# Editing an antibody Fv against a Chryseobacterium tissue inhibitor of metalloproteinase

The target was a tissue inhibitor of metalloproteinase from Chryseobacterium.

Target sequence: MKYLFLILFSAIGIQCTVKNETAYFDHRFVVIDAKIFKIEEKSNMIVYHFKNTKLAGIFASEKKCDQSLKSWKKIKLNKSYKLILSPMIIANTRASAFDITINGDFIWSSDMKEKYYDNCNNVCGNKIYEIK

Starting heavy and light chains, each numbered sequentially: VH: DVQLQESGPSLVKPSQTLSLTCSVTGDSITSEEWSWIRKFPGNRLEYMGYVQRSGAVYYNPSLKSRISITRDTSKNQYYLDLNSVTTEDTATYYCANFLGEYWGQGTLVTVSA VL: DIVLTQSPATLSVTPGNSVSLSCRASQSIDNYLHWYQQKSHESPRLLIKYASTRVSGIPSRFRGRGRGTRFRLSINSVETEDFGMYFCQQLYTLPPTFGGGTKLEIK

Backbone model:
């Protein structure tokens, strides 16, 4: 899925700009420059914690994803990347207590300081497609 | 056009697991968020949970870890498992996309001894 | 959880007359409110998204308005196919709760 999104993102080009992202699927994409400072390997998912001077955030990626393209590079801890993030579809994640789980793995809770992002579209498992 | 169809048993005994399948055509299940919603006798609707495009799942806390939502992207299907059912789980179960634009026909599941 | 209170519970109307259905939220939900119609033995049908945006294919006699905590669905010149249940749903926070419904019935 992330692989297909990256291909679609690259192929159609018109759906993805840095500031005025309108997802083809009624989601906005945002590009955030941030350092990945913590990586948690779960049973099925890899949880990435990132930060910059403005915010801290979390996303998860499935371990099982197609990494066959040579353009994928292994993610390094404490390195900064441009992250192509999909916010949650819901407007306010802080109004009530809840958790996010993926394939039985706990990912994020609404009481955590980091903002949860539903997807990082240029990350696939332990690798990233770096954009300029 | 997008179409959703629920399938599964119409009768489940107390303490068993209720298992339903939603089959999606006309859209990839990884391109949208997909929900399970149920309607009790008396017209009360309850939002049960949804699977996000990433595979992340939200569960309504009211279901107290009895609920599991999974998907199979190769079959373009997503699933509901509700464990340890009681007669209070008797309802019509719907699959739908998160924004409510497309709904399955609904399936009545009766929990009875 | 955000509670949505719909009123009245039942609304009887003669075809051709106009009606207004109310949905009140227990806290501000901005404009993140959807309206659904559900006829007997059918699935819910999305009428209005984000308080006021009519879904493609929905007749113009359906109009939504509101922001914050108070919302209304108006149906001008009710037609016989309009009878059934009407639900509001908030999509501001999780869980995206539903109202208790208003039954629109023939007078």
């Amino acid at each position: 899925m992330k692989y297909l999104f990256l291909i679609l993102f690259s192929a159609i080009g018109i759906q993805c700009t840095v500031k005025n992202e309108t997802a083809y699927f009624d989601h906005r994409f945002v590009v955030i420059d941030a350092k990945i400072f913590k990586i948690e390997e779960k049973s099925n998912m890899i949880v990435y914690h990132f930060k910059n001077t403005k915010l801290a955030g979390i996303f998860a990626s499935e371990k099982k994803c197609d990494q066959s393209l040579k353009s994928w590079k292994k993610i390094k801890l404490n390195k900064s990347y441009k992250l192509i993030l999909s916010p949650m579809i819901i407007a306010n994640t802080r109004a009530s207590a809840f958790d996010i789980t993926i394939n039985g793995d706990f990912i994020w809770s609404s009481d955590m300081k980091e903002k949860y992002y539903d997807n990082c579209n240029n990350v696939c498992g332990n690798k990233i497609y770096e954009i300029k | 056009d997008v179409q959703l169809q629920e399938s599964g048993p119409s009768l489940v005994k107390p303490s068993q697991t209720l298992s339903l399948t939603c089959s999606v055509t006309g859209d990839s299940i990884t391109s949208e968020e997909w929900s399970w919603i149920r309607k009790f006798p008396g017209n009360r609707l309850e939002y049960m949970g949804y699977v996000q495009r990433s595979g992340a799942v939200y569960y309504n806390p009211s279901l107290k870890s009895r609920i599991s939502i999974t998907r199979d992207t190769s079959k373009n299907q997503y699933y509901l498992d509700l464990n340890s059912v009681t007669t209070e789980d008797t309802a019509t179960y719907y699959c739908a996309n998160f924004l409510g634009e497309y709904w399955g026909q609904g399936t009545l599941v009766t929990v009875s001894a | 959880d955000i509670v949505l209170t719909q009123s009245p519970a039942t609304l009887s109307v003669t075809p051709g007359n106009s009606v207004s259905l109310s949905c009140r939220a227990s806290q501000s939900i901005d404009n993140y409110l959807h309206w659904y119609q559900q006829k007997s033995h059918e699935s819910p049908r999305l009428l209005i998204k984000y308080a006021s945006t009519r879904v493609s294919g929905i007749p113009s006699r359906f109009r939504g308005r509101g922001r914050g905590t108070r919302f209304r669905l108006s149906i001008n010149s009710v037609e016989t196919e309009d009878f059934g249940m009407y639900f509001c749903q908030q999509l501001y926070t999780l869980p995206p709760t539903f109202g208790g419904g208003t039954k629109l019935e023939i007078k």

Every structure and binding outcome here was computed, and none was measured.

## Mutant 1: heavy E32L and S54G

Heavy E32L replaced a glutamate with no stable target contact, and heavy S54G removed a side chain that hydrogen-bonded to the backbone of target D118. After these edits, the binder was predicted to hold the target more tightly than the starting design did, and it became the working design.

Heavy L32 grazed target H27, and heavy G54 bonded backbone to backbone with target D118. The pose shifted, and heavy R53 gained a salt bridge to the same aspartate. Glycine may have allowed a closer approach, although neither edit was tested alone.

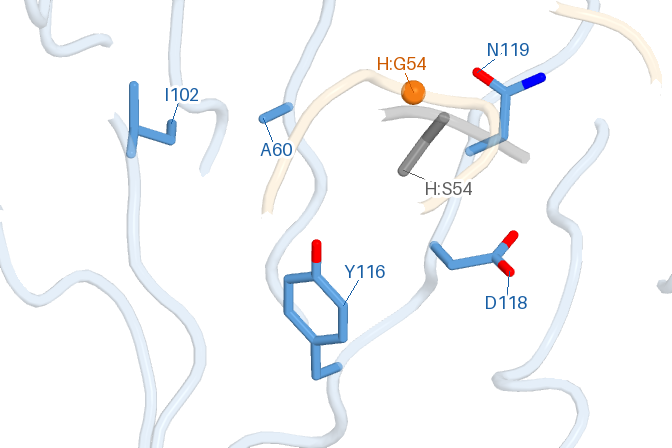
Heavy S54G near target Y116, D118 and N119, with the old side chain gray, the new residue orange and target residues blue. Only one of the repeated predictions is pictured each time, with dashes for its possible hydrogen bonds; the text counts only contacts that most of the models share.

## Mutant 2: heavy A56I and F98W

Heavy A56I enlarged an alanine that lightly touched several target residues, including I100, I102 and Y116. Heavy F98W enlarged a ring resting on target I89 and I90. Once these edits were introduced, the Fv became a weaker binder in the prediction, and neither was kept.

Both new side chains packed against the target, but the pose moved. Heavy R53 lost its salt bridge, and heavy V57 lost its backbone hydrogen bond to target T101. The added bulk probably displaced these neighbors.

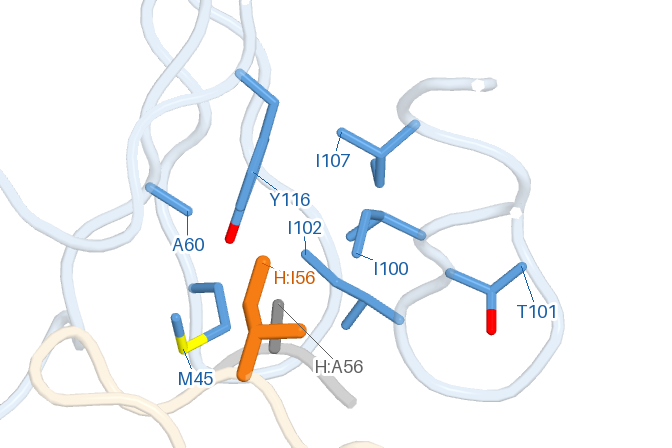
Heavy A56I among target A60, I100, I102 and Y116.

## Mutant 3: heavy L32D and light T93D

Heavy L32D changed the leucine grazing target H27. Light T93D changed a threonine that hydrogen-bonded to target N92 and S96 and lay against target A95. In the calculation, the pair appeared to compromise binding severely, and it was discarded.

No reliable pose emerged. A carboxylate may have been a poor substitute for the threonine hydroxyl, which can donate a hydrogen bond, but either edit could have been responsible.

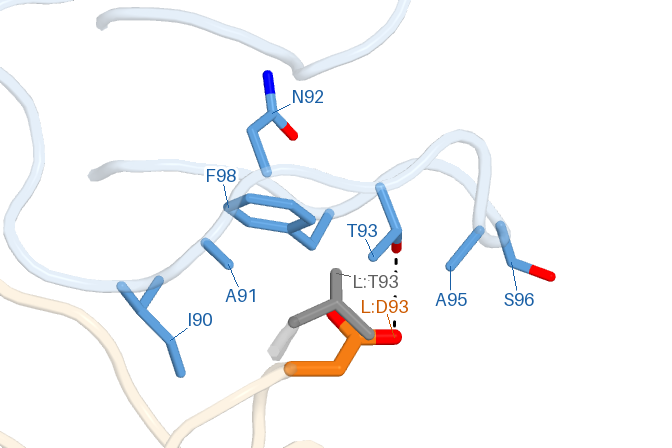
Light T93D beside target N92, A95 and S96.

## Mutant 4: heavy E33Q

Heavy E33Q neutralized a glutamate that hydrogen-bonded to target H27, touched target I89 and sat near the negative charge of target D118. Due to this edit, the modelled interaction was reinforced, and the mutant became the working design.

Heavy Q33 still touched target I89 and now packed against and hydrogen-bonded to target D118. An amide of similar size had probably turned charge repulsion into a favorable polar contact.

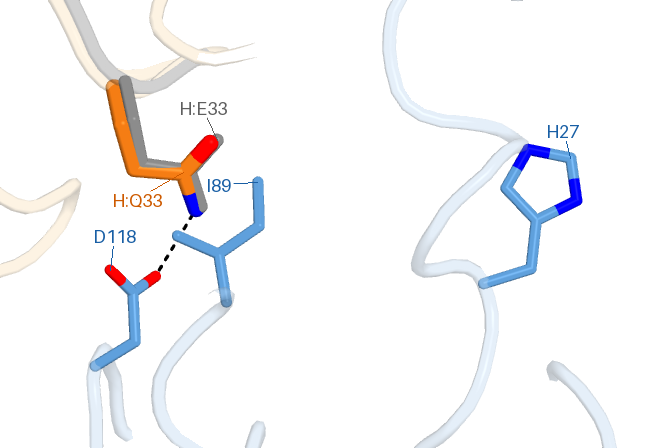
Heavy E33Q with target H27, I89 and D118.

## Mutant 5: light L91I and L94Y

Light L91I altered a residue bonded backbone to backbone with target A91. Light L94Y replaced a leucine lying against target I90 and F98. Under these edits, predicted affinity went down, and the working design stood.

The tyrosine preserved the old contacts, whereas light I91 lost the backbone bond and only brushed target I90 and A91. Branching close to the backbone may have disturbed the loop, though the tyrosine could also have contributed.

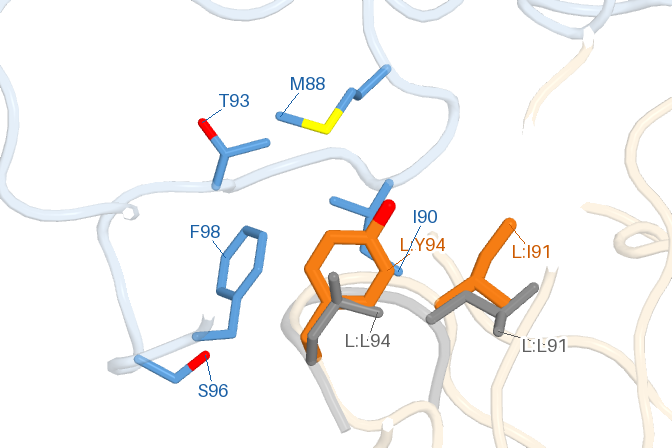
Light L94Y and L91I near target I90, S96 and F98.

## Mutant 6: heavy Q52A

Heavy Q52A shortened a glutamine packed against target Y116 and D118. After this edit, the binder was expected to hold on more loosely than the working design, so the glutamine stayed.

Alanine scarcely reached either residue, and heavy Y50 lost its contact with target I89. In this background, the truncation probably left space unfilled.

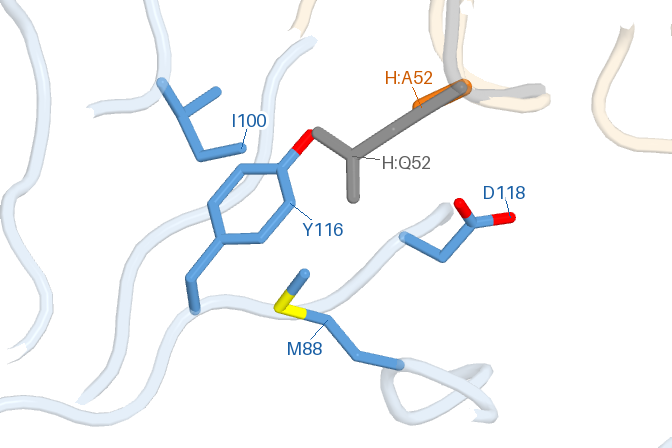
Heavy Q52A facing target Y116 and D118.

## Mutant 7: heavy L32Q and G54R, light K49L

Heavy L32Q changed a leucine that now lay against target A23, and heavy G54R changed the glycine bonded to target D118. Light K49L replaced a framework lysine touching target F25. With all three introduced, the Fv became a far weaker predicted binder and was set aside.

The binder could not be placed with confidence. Arginine may have crowded the backbone contact at target D118, but its effect was not isolated.

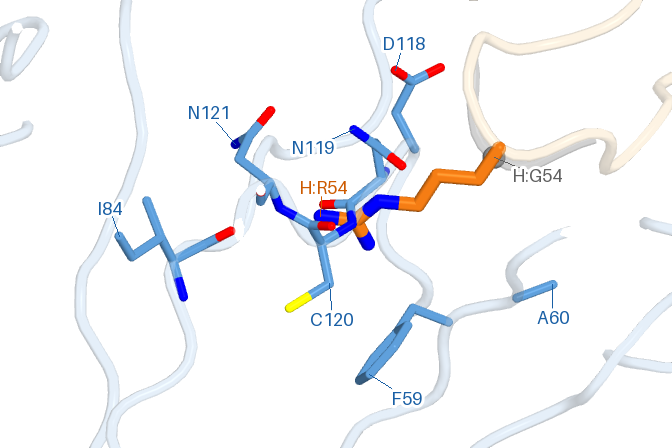
Heavy G54R laid onto the earlier design's pose, near target A60, D118 and N119.

## Mutant 8: heavy G55R, Y58S and Y102L

Heavy G55R and Y102L changed residues that grazed target M45 and N20, respectively, while heavy Y58S removed a ring packed against target F98. The edits appeared to compromise computed binding greatly, and none was retained.

There was no dependable pose to interpret. Lost aromatic packing and reduced loop flexibility were both plausible causes.

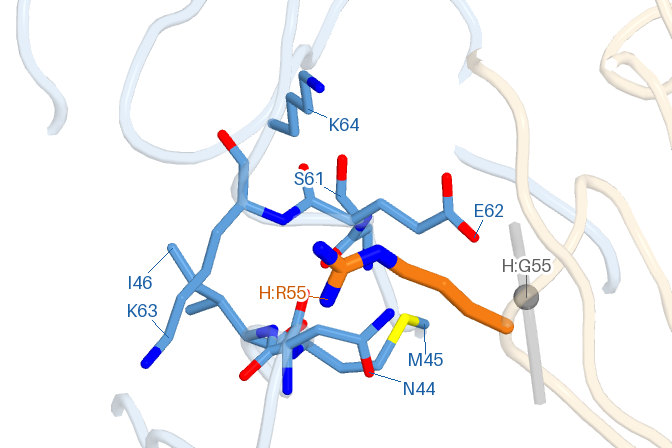
Heavy G55R superimposed on the earlier design's pose, near target M45, E62 and K63.

## Mutant 9: heavy Y50V, G54N and E101Y

Heavy Y50V removed a ring touching target I89, heavy G54N added a side chain beside target D118, and heavy E101Y changed a residue touching target T22. Due to these edits, the predicted interaction was badly undermined, and the working design was unchanged.

Heavy N54 hydrogen-bonded to target A60, Y116 and D118, and heavy Y101 still touched target T22. However, heavy V50 made no stable contact, and heavy Q33, Q52 and R53 each lost a contact with target Y116 or D118. The new bonds apparently did not repay that disruption.

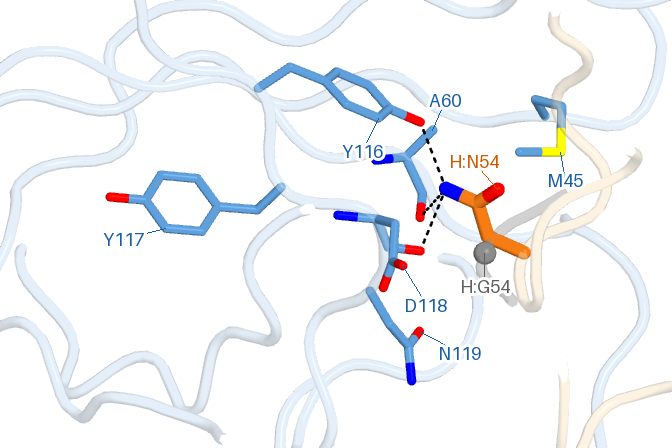
Heavy G54N among target M45, A60, Y116 and D118.

## Mutant 10: heavy L32R, Q33E and G54S

Heavy L32R replaced the leucine against target A23, while heavy Q33E and G54S returned two partners of target D118 to their starting identities. Under these edits, computed affinity went down sharply, and all were dropped.

Heavy R32 found no steady partner, and heavy S54 bonded through its side chain instead of its backbone. Heavy E33 formed a salt bridge with target R28 but again lay near target D118. Renewed repulsion probably contributed, consistent with mutant 4.

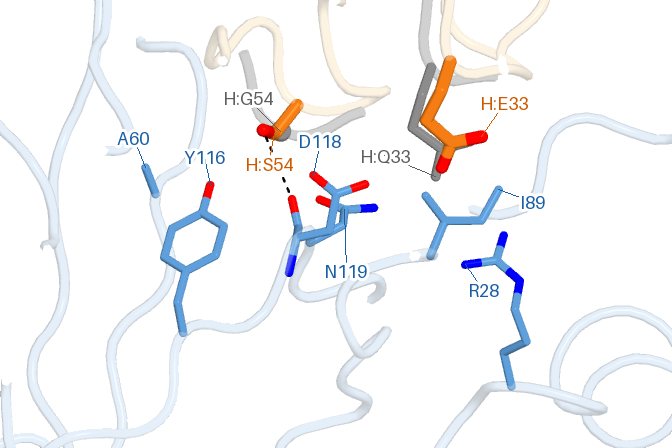
Heavy G54S and Q33E with target R28, I89 and D118.

## Mutant 11: light N31D

Light N31D put a negative charge at a position with no stable target contact. After this edit, the binder was predicted to hold on about as tightly as the working design, which was retained.

The aspartate likewise had no steady partner, which probably explained the tolerance.

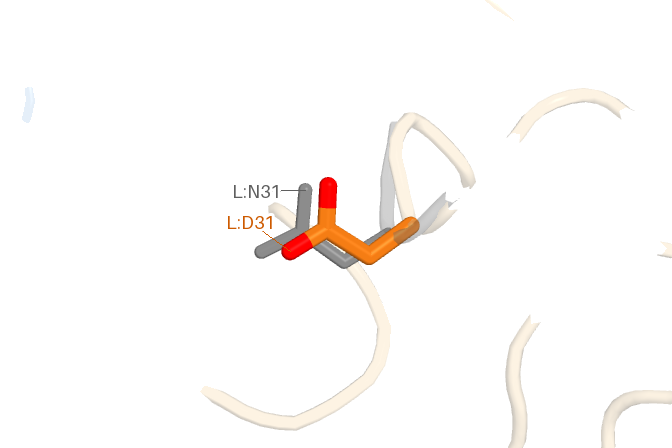
Light N31D, with no target residue close enough to draw.

## Mutant 12: heavy Q52A and R53Q, light N31D

Heavy Q52A again trimmed the glutamine against target Y116 and D118, and light N31D again changed a noncontacting residue. Heavy R53Q replaced an arginine that hydrogen-bonded to target S86 and D118 and touched target N119. Once these edits were introduced, the Fv became a tighter binder in the model, and all three entered the working design.

Heavy A52 packed against target D118, and heavy Q53 against target N119. Heavy Y50 left target I89 to contact and hydrogen-bond with target D118. Since the other edits had been unfavorable or neutral alone, heavy R53Q probably made the difference, perhaps by letting the trimmed loop settle differently. It was never tested by itself.

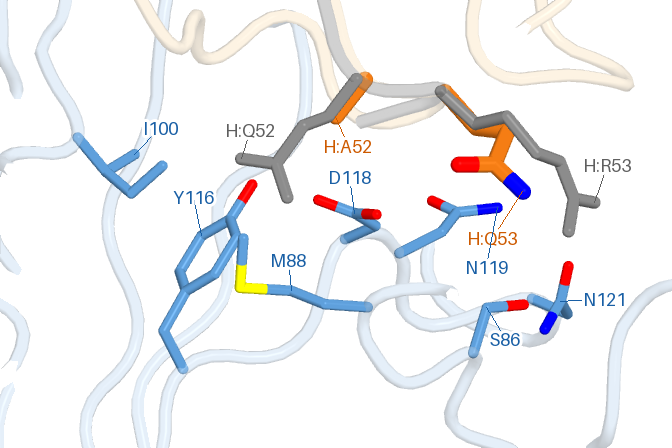
Heavy R53Q and Q52A near target S86, Y116, D118 and N119.

## Mutant 13: heavy A52K and Y59R

Heavy A52K lengthened the alanine against target D118, and heavy Y59R replaced a tyrosine grazing target T101. In the prediction, the pair appeared to compromise binding severely and was rejected.

Heavy K52 formed a salt bridge with target D118, as did heavy R59 with target D99. Yet heavy Y50 lost its hydrogen bond to target D118, and heavy Q33 lost its packing. The lysine may have displaced better partners of that aspartate.

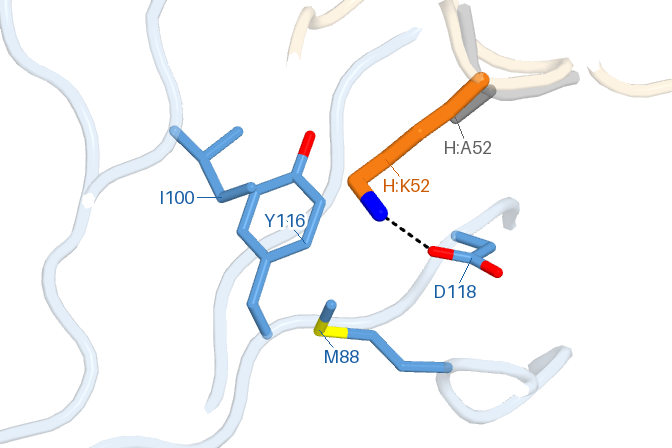
Heavy A52K beside target I100, Y116 and D118.

## Mutant 14: heavy G55N and Y59D, light Y92F

Heavy G55N and Y59D changed residues brushing target M45 and T101, respectively. Light Y92F removed the hydroxyl from a tyrosine engaging target A91, N92 and A95. Due to these edits, the modelled interaction was greatly undermined, and none was carried forward.

Heavy N55 hydrogen-bonded to target N103, heavy D59 had no stable partner, and light F92 contacted only target N92. The pose shifted, and heavy Q33 and Y50 lost their hydrogen bonds to target D118. Losses on both chains probably outweighed the new bond.

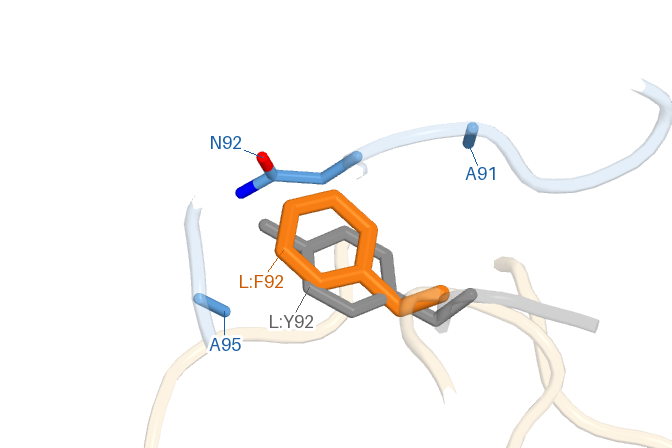
Light Y92F with target A91, N92 and A95.

## Mutant 15: heavy Y50R and G54R, light Y32N

Heavy Y50R and G54R replaced two hydrogen-bond partners of target D118, and light Y32N removed a ring resting on target A91. Under these edits, predicted affinity fell steeply, and the working design stood.

The pose was uncertain. The arginines complemented the aspartate in charge but may have been too large for the space around it.

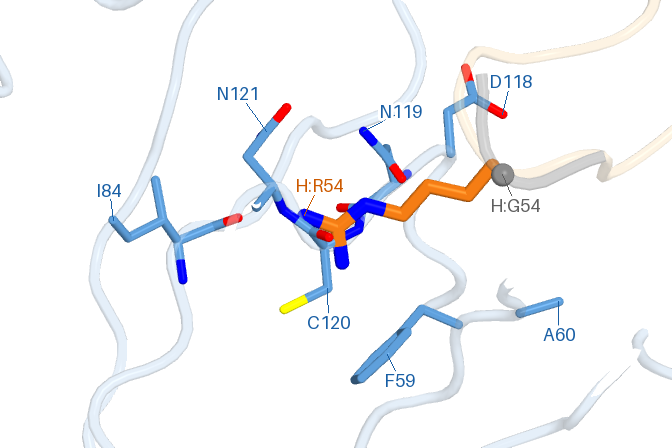
Heavy G54R overlaid on the earlier design's pose, near target A60, D118 and N119.

## Mutant 16: heavy Y50F and F98L

Heavy Y50F removed the hydroxyl from a tyrosine that touched target M88 and hydrogen-bonded to target D118. Heavy F98L replaced the ring against target I89 and I90. After these edits, the binder was predicted to hold on far more loosely than the working design, and both were discarded.

No trustworthy pose was obtained. Although conservative, the edits may together have cost a polar anchor and hydrophobic packing.

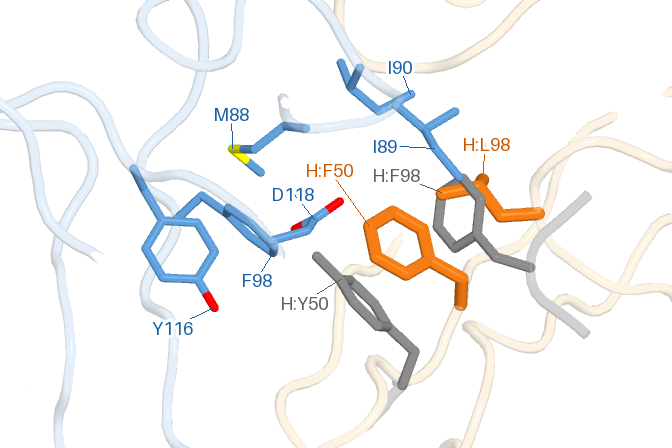
Heavy F98L and Y50F near target M88, I89, I90 and D118.

## The final design and the target's preferences

Mutant 12 was the best design, with far better predicted binding than the start. It carried heavy E32L, E33Q, Q52A, R53Q and S54G, together with light N31D.

Final sequences: VH: DVQLQESGPSLVKPSQTLSLTCSVTGDSITSLQWSWIRKFPGNRLEYMGYVAQGGAVYYNPSLKSRISITRDTSKNQYYLDLNSVTTEDTATYYCANFLGEYWGQGTLVTVSA VL: DIVLTQSPATLSVTPGNSVSLSCRASQSIDDYLHWYQQKSHESPRLLIKYASTRVSGIPSRFRGRGRGTRFRLSINSVETEDFGMYFCQQLYTLPPTFGGGTKLEIK

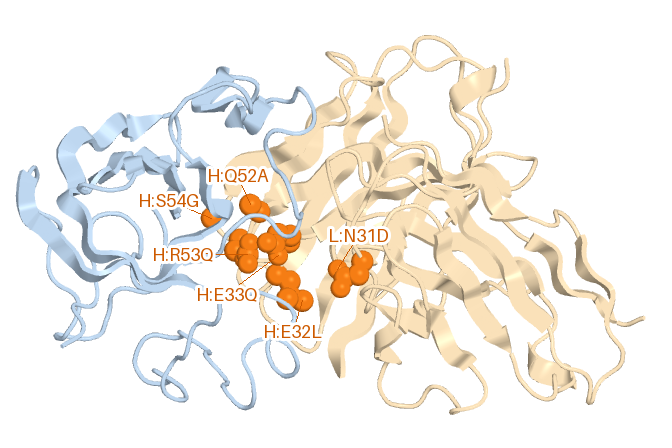
The final complex, with the target pale blue, the binder pale orange and side chains differing from the start as orange spheres.

The predictions favored neutral partners around target D118: an amide at heavy 33, a tyrosine at heavy 50 and a glycine at heavy 54. Of these, only the amide was tested alone. Alanine at heavy 52 was favored only in the combination that included heavy Q53.

They also favored keeping heavy F98, heavy L99 and light L94 against the hydrophobic target residues I89 and I90, and heavy Y58 against target F98. Hydrogen bonds completed the interface, from the heavy V57 backbone to target T101 and from light L91, Y92 and T93 to the target loop spanning A91 to S96.

The predictions disfavored a negative charge at heavy 33, along with combinations that enlarged heavy 54 to 56 or removed aromatic contacts. New salt bridges did not compensate when the existing contacts around target D118 were disturbed.